Interviewer: The target is the lasso peptide biosynthesis B2 protein from Sphingomicrobium: MRRPPFSVYLEACMALAMARMALLARPSKTHFSASVGGAPASEEQVALIHRTLTAASRRLPFRTLCYEQALAARTMLARRRLSSRLHFGTGKTDGDLTAHVWLTSGERIVVGADEAARHIELARSPEPEA

The starting nanobody, numbered sequentially like the target, is: QVQLVESGGGSVQAGGSLRLSCVASGDIRSLFALGWFRQAPGKEREGVAALWRIVGATYYADSVKGRFTVSLDNAKNTVYLQMNSLKPEDTALYYCAAQDPTGGLTIRPNKEYYWGQGTQVTVSA

Predicted structure:
Amino acid sequence: MRRPPFSVYLEACMALAMARMALLARPSKTHFSASVGGAPASEEQVALIHRTLTAASRRLPFRTLCYEQALAARTMLARRRLSSRLHFGTGKTDGDLTAHVWLTSGERIVVGADEAARHIELARSPEPEA
Amino acid sequence: QVQLVESGGGSVQAGGSLRLSCVASGDIRSLFALGWFRQAPGKEREGVAALWRIVGATYYADSVKGRFTVSLDNAKNTVYLQMNSLKPEDTALYYCAAQDPTGGLTIRPNKEYYWGQGTQVTVSA
Repeated sequence: MRRPPFSVYLEACMALAMARMALLARPSKTHFSASVGGAPASEEQVALIHRTLTAASRRLPFRTLCYEQALAARTMLARRRLSSRLHFGTGKTDGDLTAHVWLTSGERIVVGADEAARHIELARSPEPEA
Repeated sequence: QVQLVESGGGSVQAGGSLRLSCVASGDIRSLFALGWFRQAPGKEREGVAALWRIVGATYYADSVKGRFTVSLDNAKNTVYLQMNSLKPEDTALYYCAAQDPTGGLTIRPNKEYYWGQGTQVTVSA
């Protein structure tokens, strides 16, 4: 089990902080947008980004939830010229209305896999050829 | 730091209509979801309708589908619940709710909602 390089960890911390600030500053739908085009991330790249964001999110002085983590992952992938897509879904309606965002690169879920399995997808971000 | 104020409740006969309003104020630009919950006496609070701002998607409880419509006036930061074909079973205290702006789009049970004070809807037979 390999720890992420310190520079990648710092990148993840910055990406999470920027995602939180962006979500506080602008309407949430403006961030549900196309990513850059590029190749899908490899299994190793997905694992690194997921692991690093998980570690970073535990160390930040503020909570980061599904949308912040998905946006941070998208930024890290985009900096590597790797493609991604955001997904939005909803769960059961009785009692508590739930909604989640997760991120894929190709066929792989980069963040939000547990939530993706428990939700019905309602929307995806546009294709990268925007 | 978000305040929600409901209005438009009242008494109406079965088959009638009411329109509830919820004005959102405070730091609301990043809110992800707005919705309506209700609680009848002796029953648990239940979700009625939601509007998710991320994609403009709406959702309705099965008991109100086709009768209720949720909408948003972005310019006034006001969410509406148009209630048609009202039934005595719709009698309840109706609450406006908003999802925590920093918590993403997940509205978890018992947490991370801003709530209004509620407005009473009474439907007589």

Designer: Every structure and binding effect here is computed rather than measured.

Interviewer: What happens with F32T in CDR1, plus L105V and T106I in CDR3?

Designer: Computed binding goes down. Originally, binder F32 rests against target L23, S28 and Y67. Binder L105 meets target F88, A99 and V101, and both it and T106 hydrogen-bond to the A99 backbone. Smaller side chains at 32 and 105 may fill these spaces poorly, but the mutant has no reliable pose to confirm that.

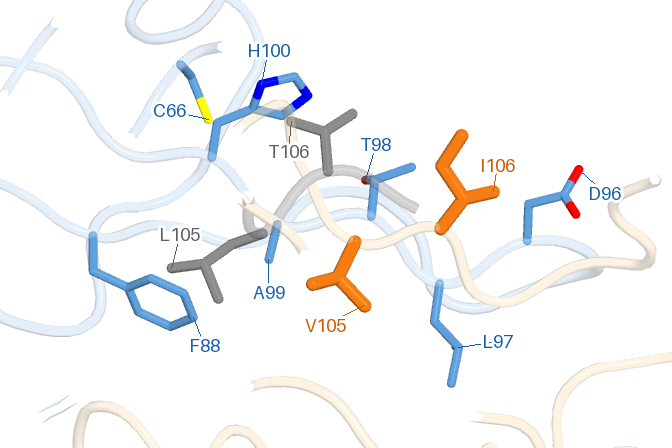
L105V and T106I are overlaid on the earlier pose near target F88 and A99, with old side chains gray, new ones orange and target residues blue. Each close-up shows one of several predicted models, with close polar atoms joined by dashes; the text follows the consensus of the predictions, so the two can differ.

Interviewer: And F32V and T106I, with V55G in CDR2?

Designer: Predicted affinity falls sharply. Binder V55 normally touches the target's F32, F88 and A123, and glycine has no side chain to offer that hydrophobic patch. This may compound losing the binder's ring at 32 and hydroxyl at 106, though the new pose is uncertain.

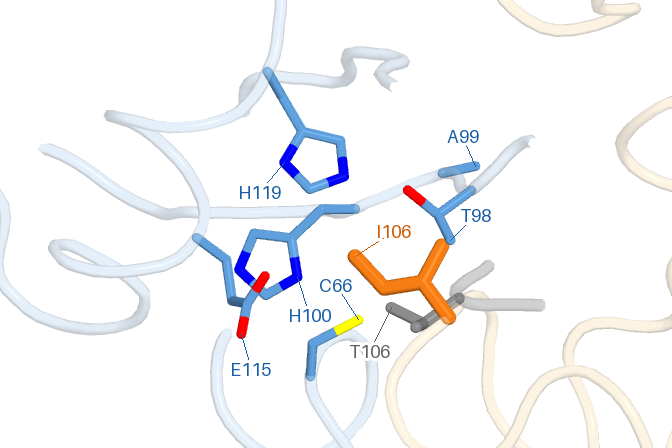
T106I is shown near target T98, A99 and H100.

Interviewer: What about G103T, L105Q and N110P, all in CDR3?

Designer: That scores below the start, with no dependable pose. Binder G103 only grazes target L65 and E68, and N110 has no lasting contact. Glutamine may suit L105's hydrophobic surroundings poorly, while threonine and proline could restrict the loop's shape.

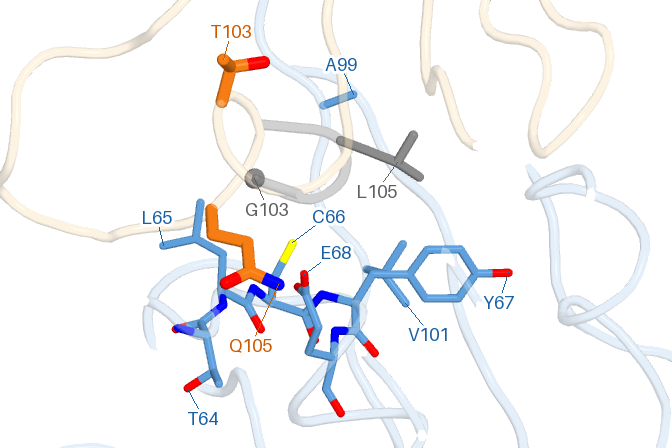
L105Q and G103T are overlaid on the earlier pose near target L65, E68, A99 and V101.

Interviewer: How does F32L fare with I54D and A57F in CDR2?

Designer: The modelled interaction gets weaker. Binder I54 sits against the target's aromatic F32, Y67 and F88, where burying aspartate's charge would probably be costly. Binder A57 only brushes target L122. The mutant cannot be placed confidently, so the roles of leucine and phenylalanine are unclear.

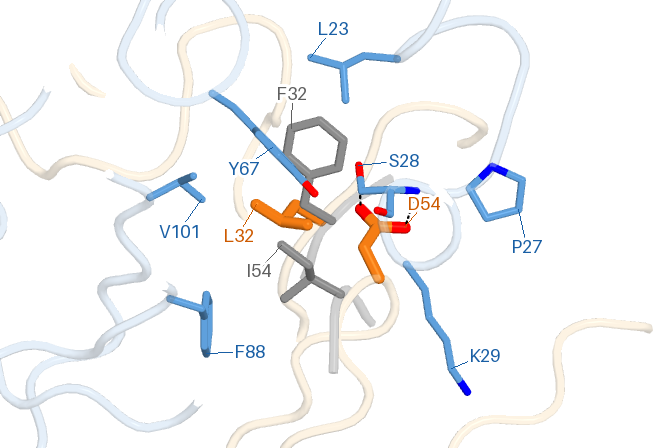
I54D and F32L are shown near target L23, Y67 and F88.

Interviewer: Suppose the mutations are F32Y, G104S and T106L.

Designer: The design comes out behind in the prediction, again without a trustworthy pose. Tyrosine keeps the ring at 32, but leucine cannot make T106's side-chain hydrogen bond to target A99. Serine might constrain the loop where binder G104 skims target L65. The start remains the working design.

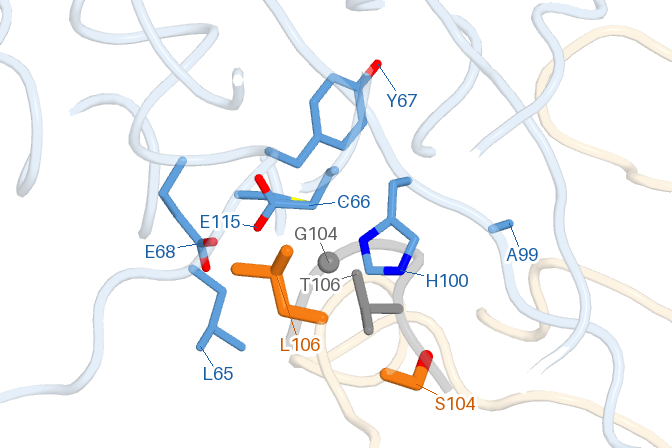
T106L and G104S are shown near target L65, A99 and H100.

Interviewer: What do S30M in CDR1 and T102L and R108Y in CDR3 do?

Designer: Predicted affinity rises, making this the working design. Binder S30 has no stable partner, whereas methionine reaches target R20, L23, L24, L65 and E68. The pose shifts: binder position 102 moves from target L24 to R63, and the new Y108 joins it, where R108 had no lasting contact. Binder R29 also engages target L24, while L105 leaves target V101. The added hydrophobic contact plausibly helps, but no single mutation can take the credit.

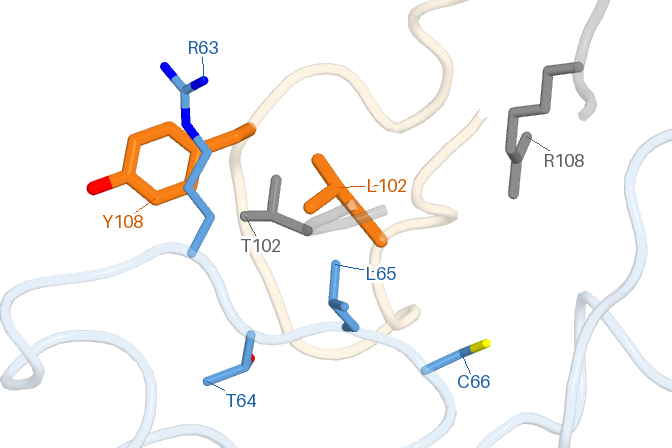
T102L and R108Y are shown near target R63 and L65, with the old binder overlaid on the new pose.

Interviewer: From there, what about R29V, V55Y and G104L?

Designer: Computed binding goes down steeply, and no reliable pose emerges. In the working design, binder R29 lies against target L24 and hydrogen-bonds to its backbone, which valine's side chain cannot do. Tyrosine may crowd the target's F32 and F88, and leucine may disturb binder G104's backbone bond to target Q69.

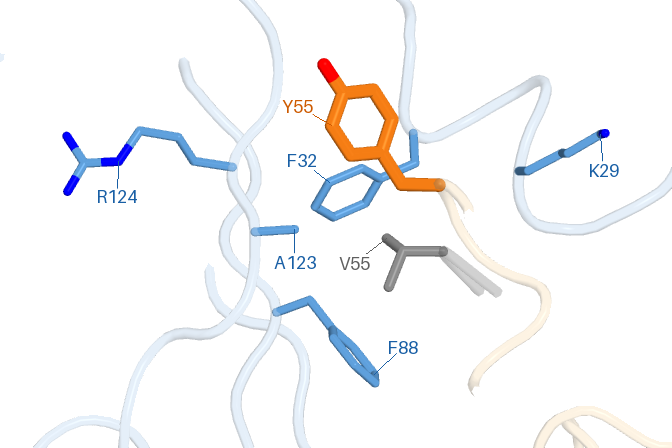
V55Y is shown near target F32, F88 and A123.

Interviewer: And R29W with P101L and G103F?

Designer: It scores below the working design. Binder W29 still touches target L24 but lacks arginine's hydrogen bond. Position 101 exchanges target C66 and H100 for L23, losing its backbone bond to C66, and position 103 loses its bond to target T64. As the pose shifts, binder M30 leaves target L23, L24 and L65. CDR2 gains contacts, but apparently too little to compensate.

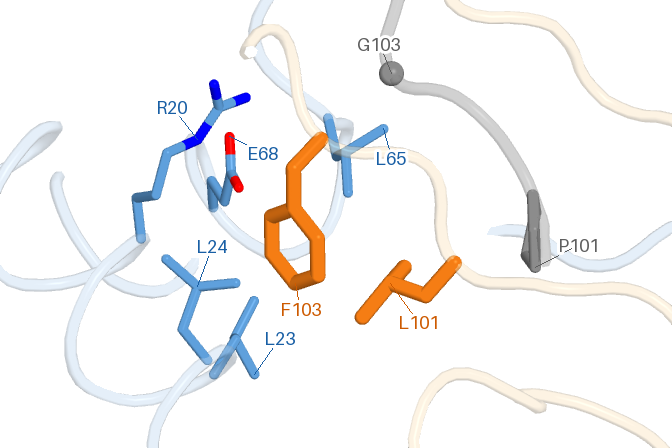
P101L and G103F are shown near target L23, L24 and L65, with the old binder overlaid on the new pose.

Interviewer: What comes of R53L and G56D in CDR2, with P109A in CDR3?

Designer: The modelled interaction gets much stronger, and this becomes the working design. Binder D56 forms a salt bridge with target K29, where glycine had no steady partner. Leucine at 53 gives up a backbone bond to target S28 and only grazes K29, but removes a positive charge near that lysine. Both changes plausibly improve the charge match. Position 109 has no lasting contact either way. The pose also shifts, taking binder R29 and M30 from target L23 and L24 toward R26, P27 and S28.

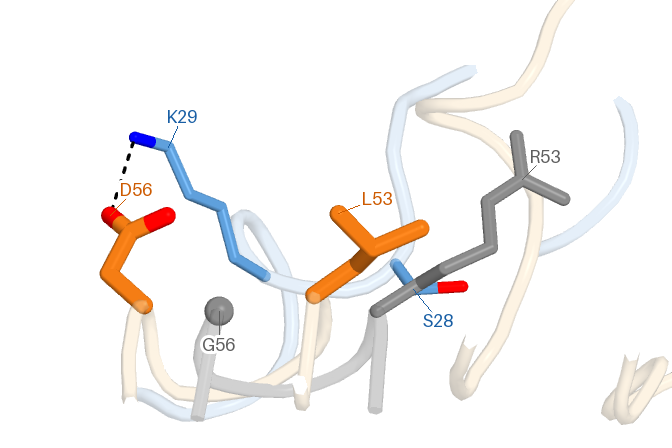
R53L and G56D are shown beside target S28 and K29.

Interviewer: How about M30G, I54L and D56G?

Designer: Predicted affinity falls. The salt bridge to target K29 disappears, and binder position 30 trades its contact with target R26 and P27 for a backbone bond to S28. Binder L54 keeps isoleucine's aromatic neighbours, so the two lost side chains seem likelier causes, despite new CDR3 bonds to target F62 and R63.

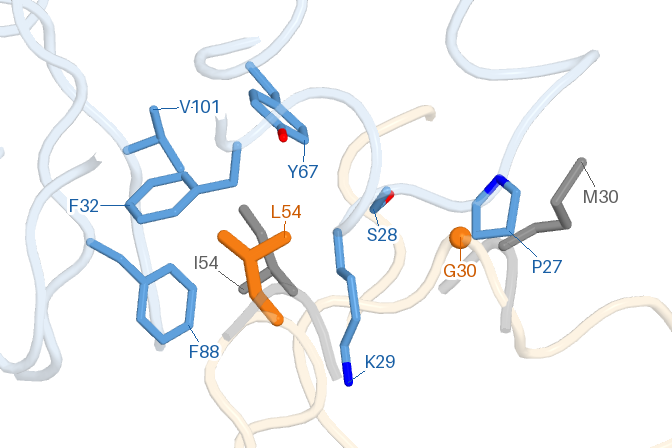
I54L and M30G are shown near target P27, S28, Y67 and F88.

Interviewer: What happens with M30F, F32S and W52Y?

Designer: Computed binding goes up, so all three enter the working design. Binder F30 extends methionine's contact to cover target L24 through P27, and its backbone bonds to S28. Binder Y52 keeps tryptophan's neighbours, target F88, T90, L97, A99 and L122, and adds hydrogen bonds to T90 and the L97 backbone. Framework G47 and D62 engage target G95 and D94.

Meanwhile, binder position 32 gives up target C66, Y67, A99 and V101, its partners in the preceding pose, and just brushes S28. Its ring is therefore dispensable in this combination, although every earlier design replacing it scores lower.

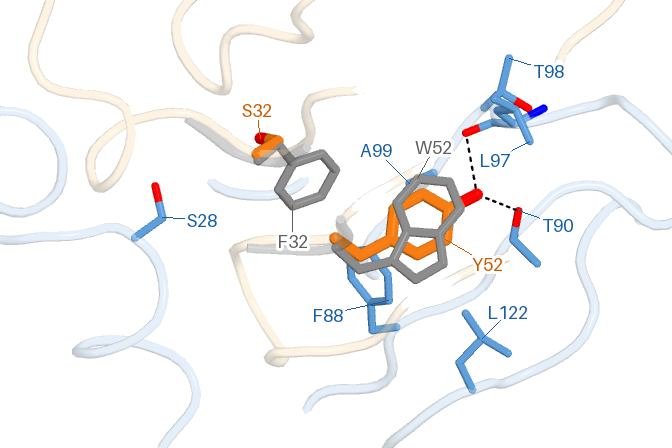
W52Y and F32S are shown near target S28, F88, T90 and L97.

Interviewer: And L53H, V55T and E112L?

Designer: That comes out far behind in the prediction. Binder position 53 still grazes target K29, and T55 keeps valine's partners, though its hydroxyl may suit that hydrophobic patch poorly. Position 112 loosens against target L65. Elsewhere, binder G47 loses its bond to target G95, A50 leaves target L97, and Y52 loses its L97 bond. The small local changes do not readily explain so large a drop.

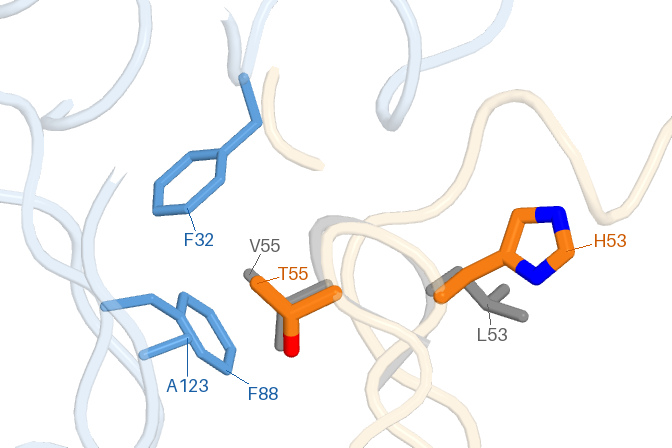
V55T and L53H are shown near target F32, F88 and A123.

Interviewer: What about Y52M, I54F and L102H?

Designer: The modelled interaction gets much weaker. Binder M52 retains only target F88 and L122, without tyrosine's hydrogen bonds. F54 keeps target Y67 and F88 but swaps the target's F32 for S28 and H31. Binder L102, by now against target R20, L23, L24 and E68, becomes a histidine that bonds to R20 through its backbone but leaves E68. CDR3 also loses backbone bonds to target P61 and R63, so the cost is probably shared.

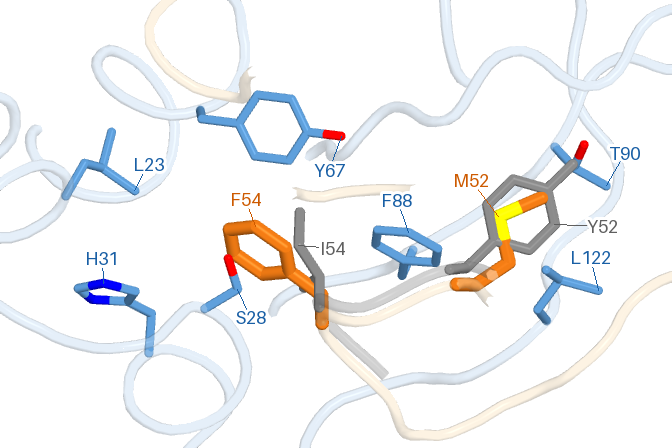
I54F and Y52M are shown near target Y67, F88, T90 and L122.

Interviewer: How do A50L, Q99N and E112W fare?

Designer: They score far below the working design. Binder Q99 hydrogen-bonds to the backbone of target A99, and the shorter asparagine loses that link. Position 112 leaves target L65 and merely skims L97. Binder L50 touches L97 as alanine does, but its bulk may contribute to a shift in pose that costs Y52 its hydrogen bonds and G47 its bond to target G95.

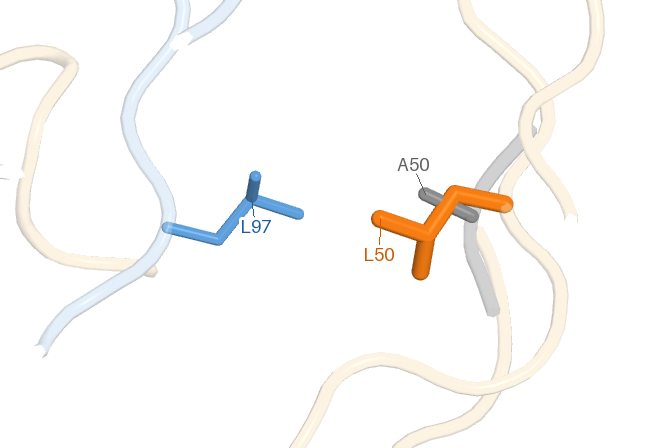
A50L is shown beside target L97.

Interviewer: And D100N, L102N and L105M?

Designer: Computed binding goes down. Binder N102 keeps target L23 and E68 but loses R20 and L24, suggesting that leucine suits this partly hydrophobic surface better. Position 100 still grazes target L65, while 105 loses its faint contact with target P61 and F62. Framework R45 gains a salt bridge to target D96, but contacts with target G95 and L97 slip again.

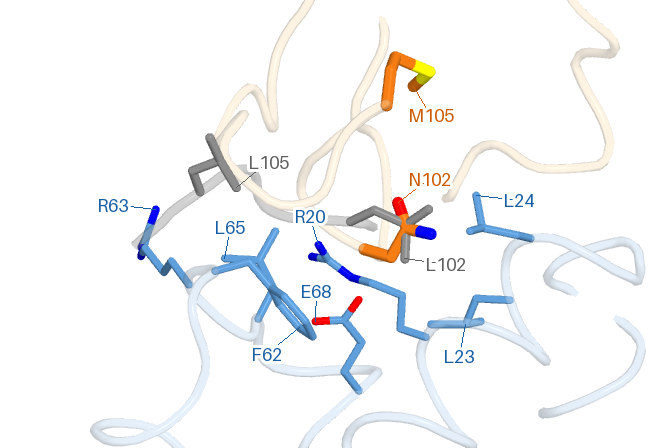
L102N and L105M are shown near target R20, L23, L24 and F62.

Interviewer: What about A50S, Y52F and L53R?

Designer: Predicted affinity falls a long way. Without the hydroxyl, binder F52 keeps most of its neighbours but loses the hydrogen bonds to target T90 and L97. Binder S50 loosens against L97, and R53, though only grazing target K29, restores a positive charge near it. The pose shifts, and binder F30 loses target L24 and S28. Any of the three could contribute.

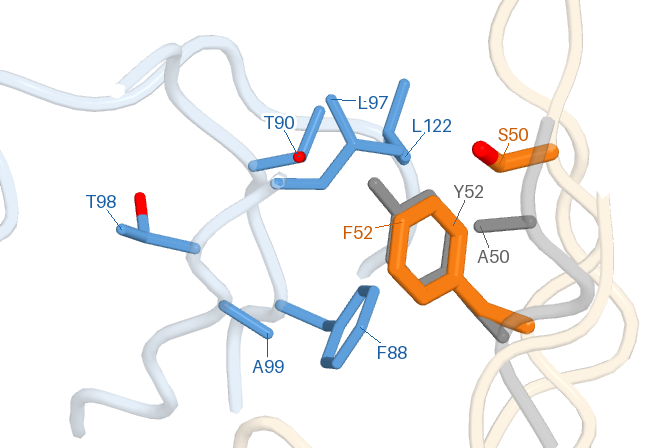
Y52F and A50S are shown near target F88, T90 and L97.

Interviewer: Which design is best overall?

Designer: The one carrying S30F, F32S, W52Y, R53L, G56D, T102L, R108Y and P109A. Its predicted affinity is far above the start's, and its modelled interface is confident: QVQLVESGGGSVQAGGSLRLSCVASGDIRFLSALGWFRQAPGKEREGVAALYLIVDATYYADSVKGRFTVSLDNAKNTVYLQMNSLKPEDTALYYCAAQDPLGGLTIYANKEYYWGQGTQVTVSA

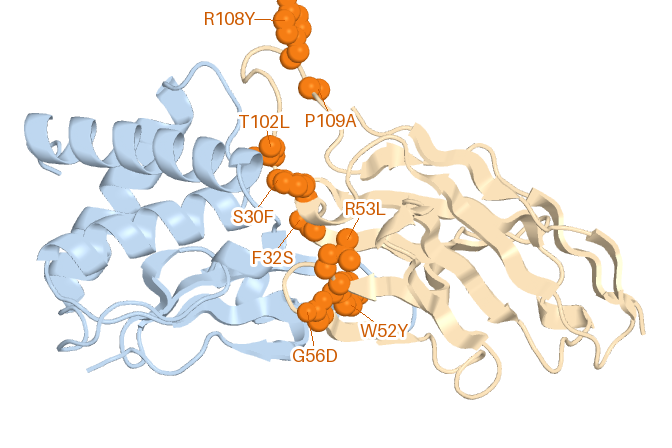
The whole final complex shows the target in pale blue, the binder in pale orange and side chains that differ from the start as orange spheres.

Interviewer: So what does this target want from a binder?

Designer: The predictions favor a hydrophobic CDR2 with well-placed polar groups. Binder Y52 supplies a ring against target F88 and hydrogen bonds to T90 and L97. Aliphatic I54 and V55 cover the target's aromatic patch around F32 and F88, small A50 sits against target L97, and acidic D56 pairs with target K29, with uncharged L53 nearby.

They also favor a large hydrophobic residue at binder position 30 along target L24 to P27, leucine at 102 against target L23 and L24, and glutamine at 99 to reach the target's A99 backbone. Glycines at 103 and 104 make backbone bonds to target R20 and R63.

The predictions argue against polar replacements at 54, 55 and 102, positive charge at 53, bulk at 50, 103 or 104, and losing the hydroxyl at 52. Several lower-scoring designs also lose their hold on target G95 and L97. Because the mutations always come in groups, each preference remains an inference.